Researcher: The target is the NAC domain of JUNGBRUNNEN 1, a transcription factor from Arabidopsis thaliana: PLPGFRFHPTDEELLGYYLRRKVENKTIKLELIKQIDIYKYDPWDLPRVSSVGEKEWYFFCMRGRKYRNSVRPNRVTGSGFWKATGIDKPVYSNLDCVGLKKSLVYYLGSAGKGTKTDWMMHEFRLPSTTKTDSPAQQAEVWTLCRIFKR

The starting binder is a nanobody of 125 residues: QVQLQESGGGLVQAGGSLRLSCTTSGFTIIGLRMSWFRQAPGEEREFVGAISGIGGRTDYADSVEGRFTISRDNAKNTFYLQMNSLKTEDTAVYYCARLYFGSSNPSLPSSYDVWGQGTQVTVSS

Predicted starting complex, target first:
């Protein structure tokens, strides 16, 4: 990126522009957010794979097919796991809900016995489609993840 | 492919009712504000009403408030416009539309990035 360039989208921009265009397979003029399988990385490795960001890093991630076949998505990495700090919260733009935001904290170690770290994630997603969606659409559940350290 | 398709238009006598449907594809309607517009021959597209993505709040143009009702069925990816007590001045092509992200005035047609092809409603006296 050019000197002086800063990529600091708002929650509304992440959902309403970036994630929506990704899900709709539309061209984003600047391809600043890479697609990865975020759970193949420990959080401290994510800054190096990002195209942009200085203190916050952004990724598109296809939520695993297990979302439809399991109670909860698997959020385990090699060194630990991500744990939600609460339920999904709606994000509004002009009184419309443009999507949902979940906050997570990374823990080192095994689920239930991990040590809390300063690594944080915001997981953004569009609201779920109905249960009658086509199998192809149901297999592609996109999220946008913002990773940062407190 | 992102698409909107209106249906349910037709000929109806004044005082009658019609229900229009807007079926969407290529995107989820959950959480999105969707709007209805109409256009009579020789006139500009006119805002009819909208339904918010959350809570089901509706806004209507003064000319239709109390007579028209907008609803949604998220399971079917579909919006509806129930038109009651129809008047001859309601004759128009009716369009559903999706708000362009970042738009500042949702009552203006220029604020919308996806439009259906329209369905004709004709109200006879």
């Amino acid at each position: 990126p050019l000197p002086g360039f800063r990529f600091h989208p708002t929650d509304e921009e992440l959902l309403g522009y970036y994630l929506r265009r990704k899900v709709e397979n539309k061209t984003i003029k600047l391809e600043l957010i890479k697609q990865i399988d975020i759970y193949k990385y420990d959080p401290w490795d994510l800054p190096r794979v990002s195209s942009v960001g200085e203190k916050e890093w952004y990724f598109f991630c296809m939520r695993g097919r297990k979302y439809r076949n399991s109670v909860r998505p698997n959020r385990v990495t090699g060194s630990g796991f991500w744990k939600a700090t609460g339920i999904d919260k709606p994000v509004y733009s002009n009184l419309d809900c443009v999507g949902l935001k979940k906050s997570l904290v990374y823990y080192l170690g095994s689920a239930g016995k991990g040590t809390k770290t300063d690594w944080m994630m915001h997981e953004f997603r569009l609201p779920s489609t109905t249960k009658t969606d086509s199998p192809a659409q149901q297999a592609e559940v996109w999220t946008l993840c913002r990773i940062f350290k407190r | 492919q992102v698409q909107l398709q209106e249906s349910g238009g037709g000929l109806v006598q004044a005082g009658g009712s019609l229900r229009l449907s807007c079926t969407t594809s290529g995107f989820t309607i959950i959480g999105l504000r969707m709007s209805w517009f109409r256009q009579a021959p020789g006139e500009e597209r006119e805002f009819v009403g909208a339904i918010s993505g959350i809570g089901g709040r509706t806004d209507y143009a003064d000319s239709v408030e109390g007579r028209f009702t907008i609803s949604r069925d998220n399971a079917k990816n579909t919006f509806y416009l129930q038109m009651n007590s129809l008047k001859t001045e309601d004759t128009a092509v009716y369009y559903c539309a999706r708000l362009y992200f970042g738009s500042s005035n949702p009552s203006l047609p220029s604020s919308y990035d996806v439009w259906g092809q329209g369905t004709q409603v004709t109200v006879s006296s």

How does it sit on the target?

Modeller: It has no reliably predicted position. All structures and binding changes here come from computation, not from laboratory measurement. Residues are numbered sequentially along each chain, not by an antibody scheme.

Researcher: Each variant is built on the best design so far, the incumbent. Could G26H+G31M+L32W+R98Y weaken the interaction with the target?

Modeller: Unlikely; predicted binding stays just as poor. These replacements add bulk to CDR1 and remove a positive charge from CDR3, but neither design settles on the target, so there are no contacts to compare. The start remains the incumbent.

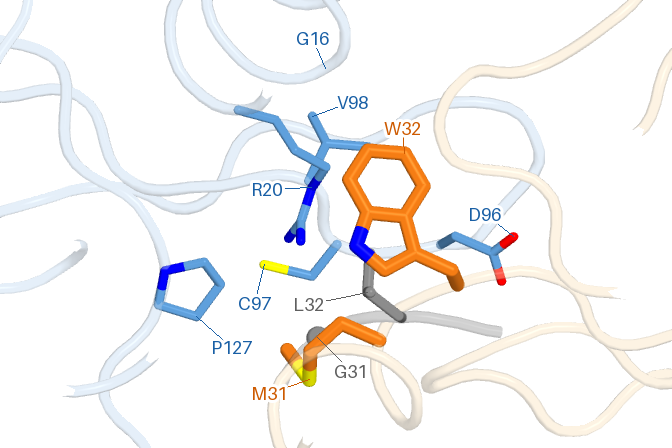
Binder replacements L32W and G31M, with old side chains in gray, new ones in orange and target residues, including Arg20, Asp96 and Cys97, in blue. Only one of the repeated predictions is pictured each time, with dashes for its possible hydrogen bonds; a bond that most other predictions lack is treated as absent in the text.

Researcher: Does T28S+P106L+L108P+S111A do anything to binding at all?

Modeller: Not really; it is predicted to be neutral. Trimming binder Thr28 in CDR1, moving a proline along CDR3 and dropping a hydroxyl still leave the placement uncertain. None is kept.

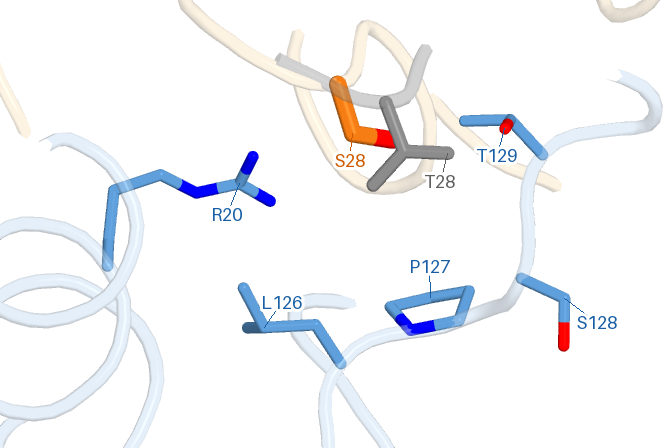
Binder replacement T28S with target Arg20 and Leu126 through Thr129.

Researcher: Does the I30P variant weaken or strengthen the association?

Modeller: Neither; it is modelled as equally poor. Proline restricts the CDR1 backbone, but no definite binding mode emerges, and the binder keeps Ile30.

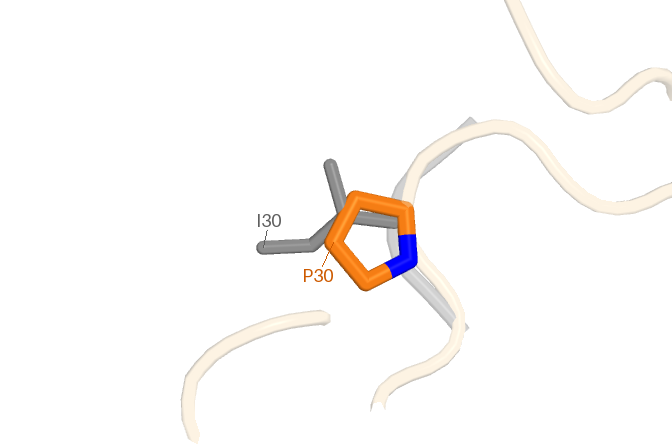
Binder replacement I30P, with the old binder laid onto the new pose and no target residue near enough to draw.

Researcher: Characterise the binding outcome of I54W.

Modeller: Predicted binding is unchanged and still poor. Tryptophan offers CDR2 a broad aromatic surface, yet that alone does not anchor the nanobody. The incumbent stands.

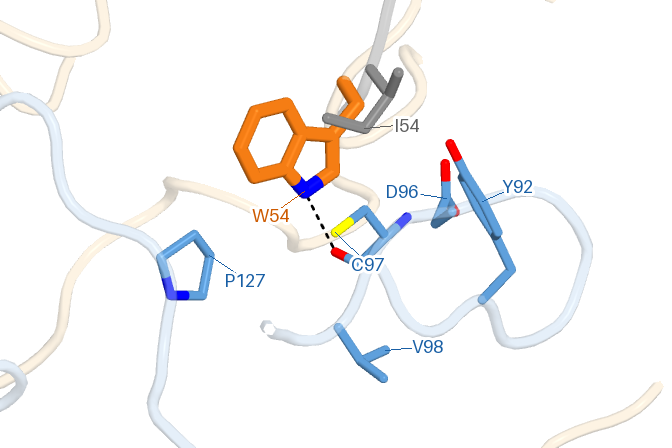
Binder replacement I54W with target Tyr92, Asp96, Cys97, Val98 and Pro127.

Researcher: Does S103A+N105S improve binding, or is it a liability?

Modeller: It improves predicted binding and becomes the incumbent. The nanobody now takes a defined position, although neither new CDR3 residue holds a steady contact with the target. They may influence the loop's shape, but their contacts do not explain the gain, and neither can be credited alone.

In this arrangement, binder Phe101 lies against a target helix, and binder Arg98 pairs with target Glu24. Binder Arg33 and Ile54 meet the target's strand and loop segment around Asp96.

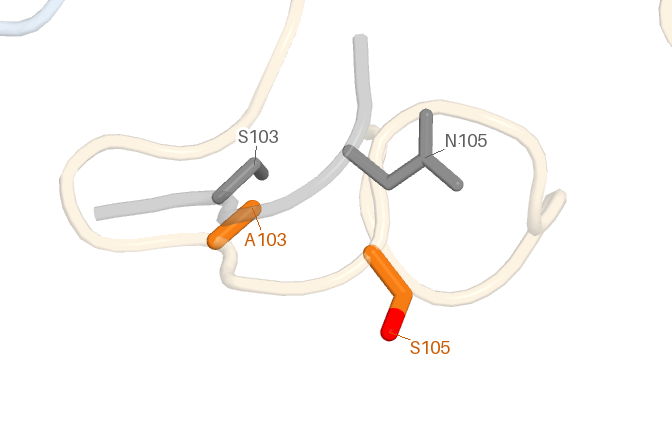
Binder replacements S103A and N105S, with no target residue near enough to draw.

Researcher: Could T28S+A103S+P106L+L108P weaken the interaction?

Modeller: Yes, the prediction is that it probably does. Binder Thr28 rests against target Ser128 and Thr129 and hydrogen-bonds to the Ser128 backbone, whereas the variant cannot be placed reliably. Losing threonine's methyl group, restoring serine at 103 or moving the proline could each matter. The incumbent stays.

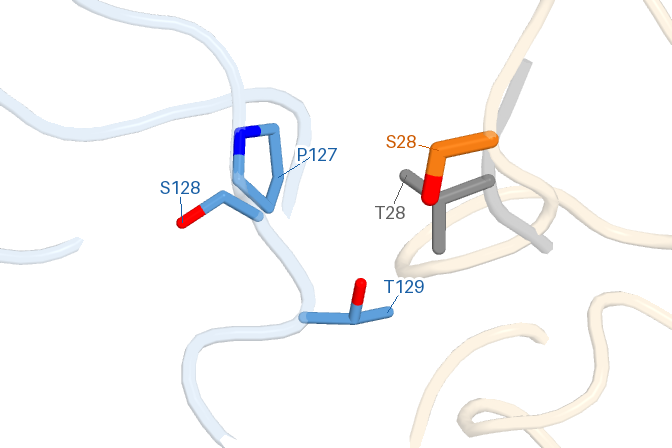
Binder replacement T28S with target Pro127, Ser128 and Thr129.

Researcher: Does F101T do anything to binding at all?

Modeller: Yes, it weakens predicted binding. Binder Phe101 in CDR3 packs against Glu12, Glu13, Gly16 and Tyr17 of the target helix, and with threonine the defined arrangement is lost. Glycine has no side chain, so target Gly16 plausibly leaves a shallow hollow that a flat ring covers and a short, polar threonine cannot. The binder keeps Phe101.

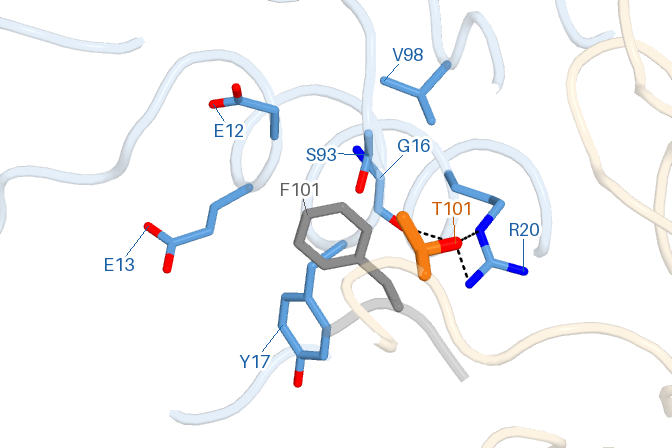
Binder replacement F101T with target residues including Glu12, Glu13, Gly16 and Tyr17.

Researcher: Does the R98H+F101R variant weaken or strengthen the association?

Modeller: It is predicted to weaken it, and is dropped. Histidine, shorter and mostly uncharged, is a poor substitute for binder Arg98 in the salt bridge to target Glu24. Arginine at 101 puts a flexible, charged chain where the ring meets the helix. The variant has no clear placement, and either replacement could be responsible.

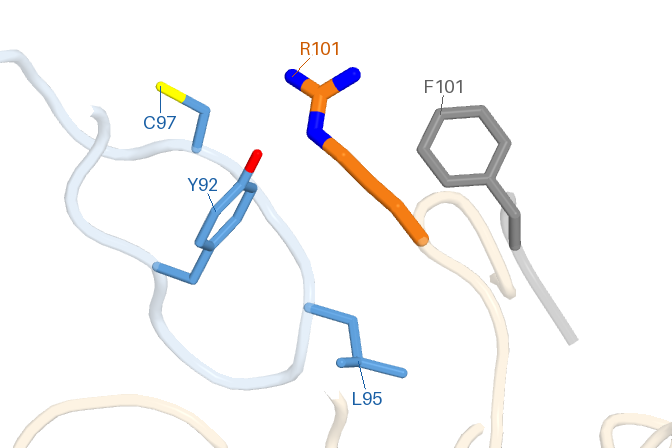
Binder replacement F101R, with the old binder laid onto the new pose, beside target Tyr92, Leu95 and Cys97.

Researcher: Characterise the binding outcome of F27K+R98D.

Modeller: Predicted binding is impaired, so the incumbent holds. Binder Phe27 in CDR1 only grazes target Glu24, while binder Arg98 forms a salt bridge with it. Aspartate might seem suited to the nearby target Arg20 and Lys26, but the variant finds no settled position. Repulsion from Glu24 is a plausible cause, though the new lysine may contribute too.

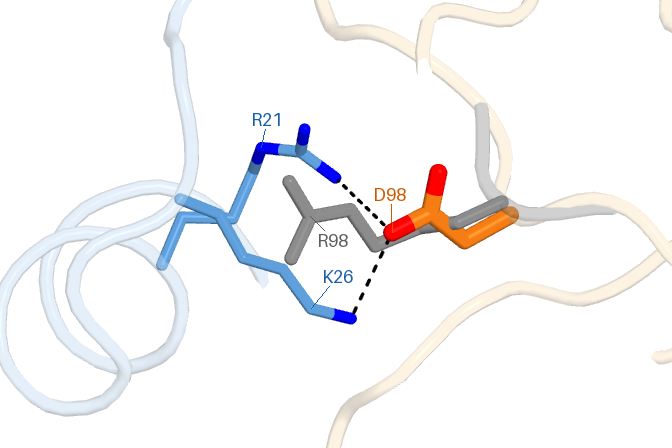
Binder replacement R98D, with the old binder laid onto the new pose, beside target Arg21 and Lys26.

Researcher: Does R33G+I54V+L99R+S104T improve binding, or is it a liability?

Modeller: It improves modelled binding, and all four replacements carry forward. In CDR3, Leu99 has no steady partner, whereas Arg99 forms a salt bridge with target Asp96. In CDR1, Gly33 keeps the hydrogen bond to Asp96 that Arg33 makes through its backbone, which needs no side chain. In CDR2, Val54 preserves isoleucine's packing against target Tyr92, Leu95, Asp96 and Cys97, along with the backbone hydrogen bond to Leu95. Binder Thr104 brushes target Asn94, where serine has no lasting contact.

Elsewhere, the backbones of binder Gly53, Gly102 and Ala103 gain hydrogen bonds to target Leu95, Ser93 and Asn94 respectively. Removing one arginine may make room for a better placed one, but the individual contributions cannot be separated.

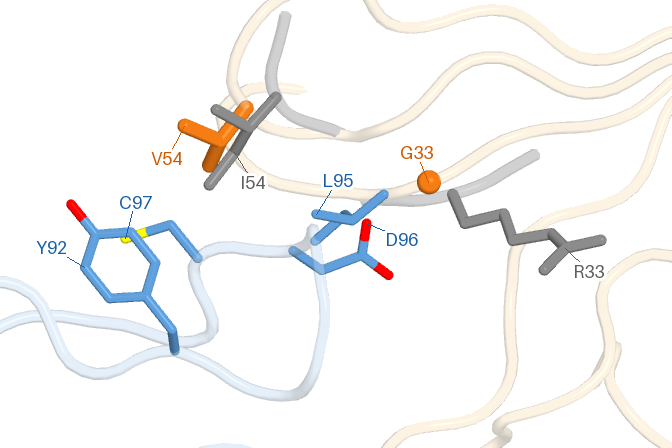
Binder replacements I54V and R33G with target Tyr92, Leu95, Asp96 and Cys97.

Researcher: Could V114E weaken the interaction?

Modeller: Unlikely; it is expected to strengthen it, and this variant becomes the incumbent. Binder Val114 in CDR3 only skims target Lys26, while glutamate forms a salt bridge with it. That attraction seems, in this setting, to outweigh both the nearby negative charge of target Glu24 and the loss of the hydrogen bond from binder Ala103 to target Asn94.

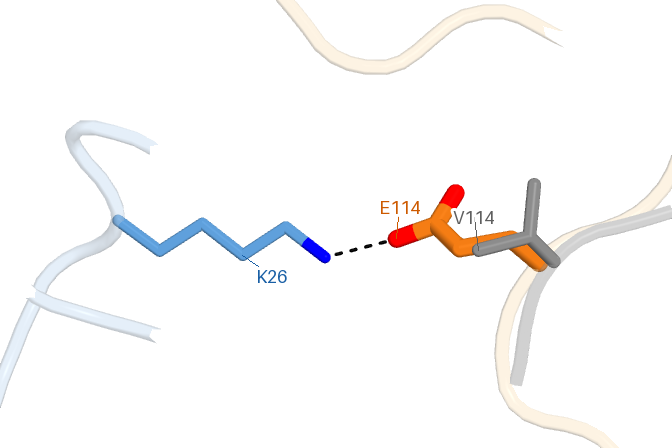
Binder replacement V114E with target Lys26.

Researcher: Does F27K+V54Y+R98H+G102T do anything to binding at all?

Modeller: Yes, it greatly weakens predicted binding, leaving no dependable placement. The binder gives up Phe27's light touch on target Arg20 and Glu24, and Arg98's salt bridge. Tyrosine may crowd the patch around target Leu95 where valine fits, and threonine may distort the turn where binder Gly102 bonds to target Ser93. No single cause can be picked out, and nothing is kept.

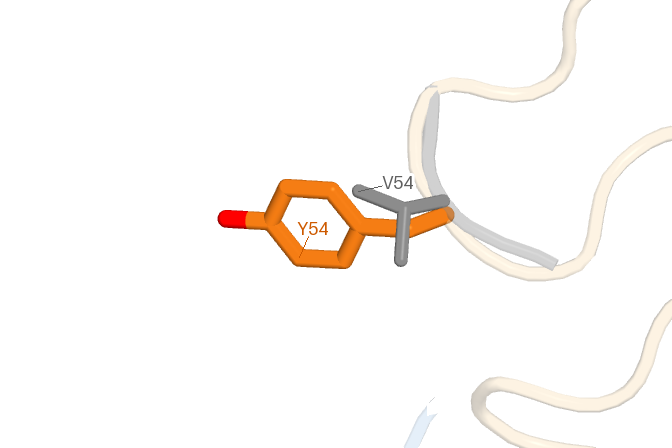
Binder replacement V54Y, with the old binder laid onto the new pose and no target residue near enough to draw.

Researcher: Does the V54I+R99L+A103S+P106L variant weaken or strengthen the association?

Modeller: It weakens it sharply in the prediction, and the nanobody loses its defined position. Leucine cannot replace binder Arg99 in the salt bridge to target Asp96, which is the most direct explanation. Isoleucine at 54 makes the same contacts as valine in an earlier incumbent. Binder Ala103 hardly meets target Asn94 and binder Pro106 has no steady partner, but replacing them could reshape CDR3. The incumbent stays.

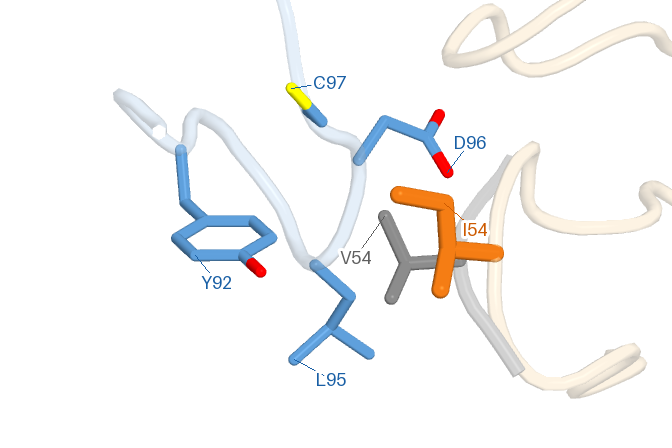
Binder replacement V54I with target Tyr92, Leu95, Asp96 and Cys97.

Researcher: Characterise the binding outcome of F101W+G102S+T104Q+E114Y.

Modeller: Predicted binding is severely impaired, with no clear placement, so the variant is set aside. Tryptophan may be too large for binder Phe101's site on the helix, and serine may disfavor the backbone shape that lets binder Gly102 reach target Ser93. Glutamine lengthens a side chain beside target Asn94, and tyrosine removes the charge paired with target Lys26. These effects cannot be untangled.

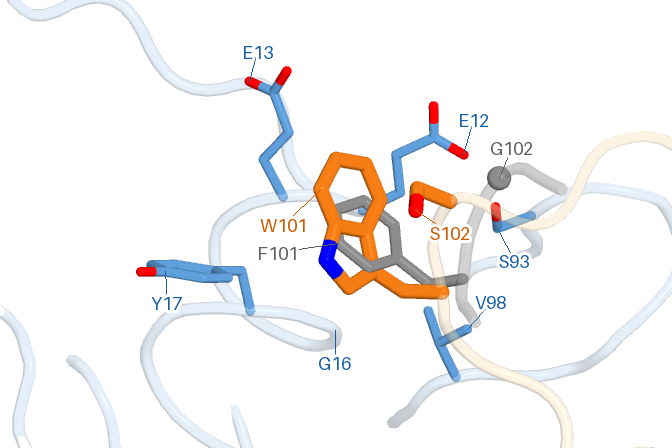
Binder replacements F101W and G102S with target residues including Glu13, Gly16, Tyr17 and Ser93.

Researcher: Does Y100F+E114V improve binding, or is it a liability?

Modeller: Neither; it is predicted to be about neutral, and the incumbent stands. Binder Tyr100's slight contact with target Tyr17 disappears, as does the salt bridge to target Lys26, while binder Ala103 regains its hydrogen bond to target Asn94. That bond or the phenylalanine may compensate, so Glu114 appears helpful in one setting without being essential.

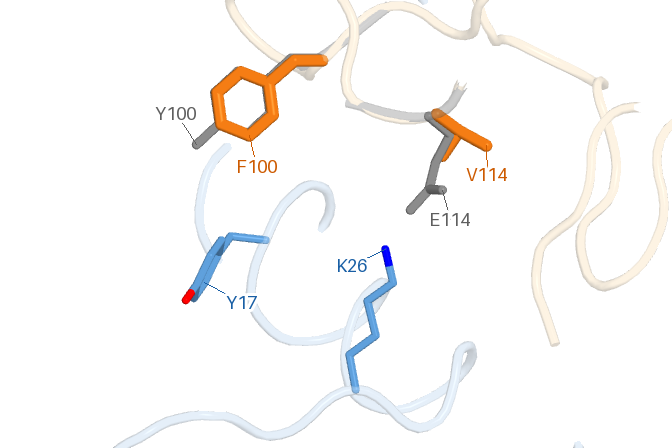
Binder replacements E114V and Y100F with target Tyr17 and Lys26.

Researcher: Which design comes out best overall?

Modeller: The one carrying R33G+I54V+L99R+S103A+S104T+N105S+V114E: QVQLQESGGGLVQAGGSLRLSCTTSGFTIIGLGMSWFRQAPGEEREFVGAISGVGGRTDYADSVEGRFTISRDNAKNTFYLQMNSLKTEDTAVYYCARRYFGATSPSLPSSYDEWGQGTQVTVSS

It is predicted to bind far better than the start, with moderate confidence in the modelled interface.

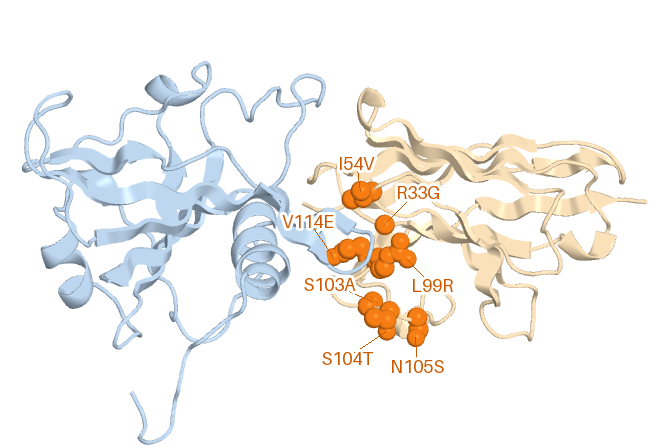
The whole final complex, with the target pale blue, the binder pale orange and side chains that differ from the start as orange spheres.

Researcher: What does this target want from a binder?

Modeller: On the target helix around Gly16 and Tyr17, the predictions favor phenylalanine at binder position 101. Against target Tyr92 and Leu95 through Cys97, they favor a branched hydrophobic residue at 54, valine in the best design. The backbones of binder Gly31, Gly33, Gly53, Val54 and Gly102 hydrogen-bond along that stretch of the target. Binder Val2, Ile30 and Leu32 add packing.

They also favor complementary charges: arginine at 98 for target Glu24, arginine at 99 for target Asp96 and, less strictly, glutamate at 114 for target Lys26. Binder Ala103 and Ser105 help as a pair, perhaps through loop shape.

The clearest thing to avoid is threonine in place of the ring at 101. Variants that remove either arginine, enlarge Gly102, or put tyrosine at 54 or tryptophan or arginine at 101 also fare worse once the interface is defined, though that evidence comes only from combined replacements.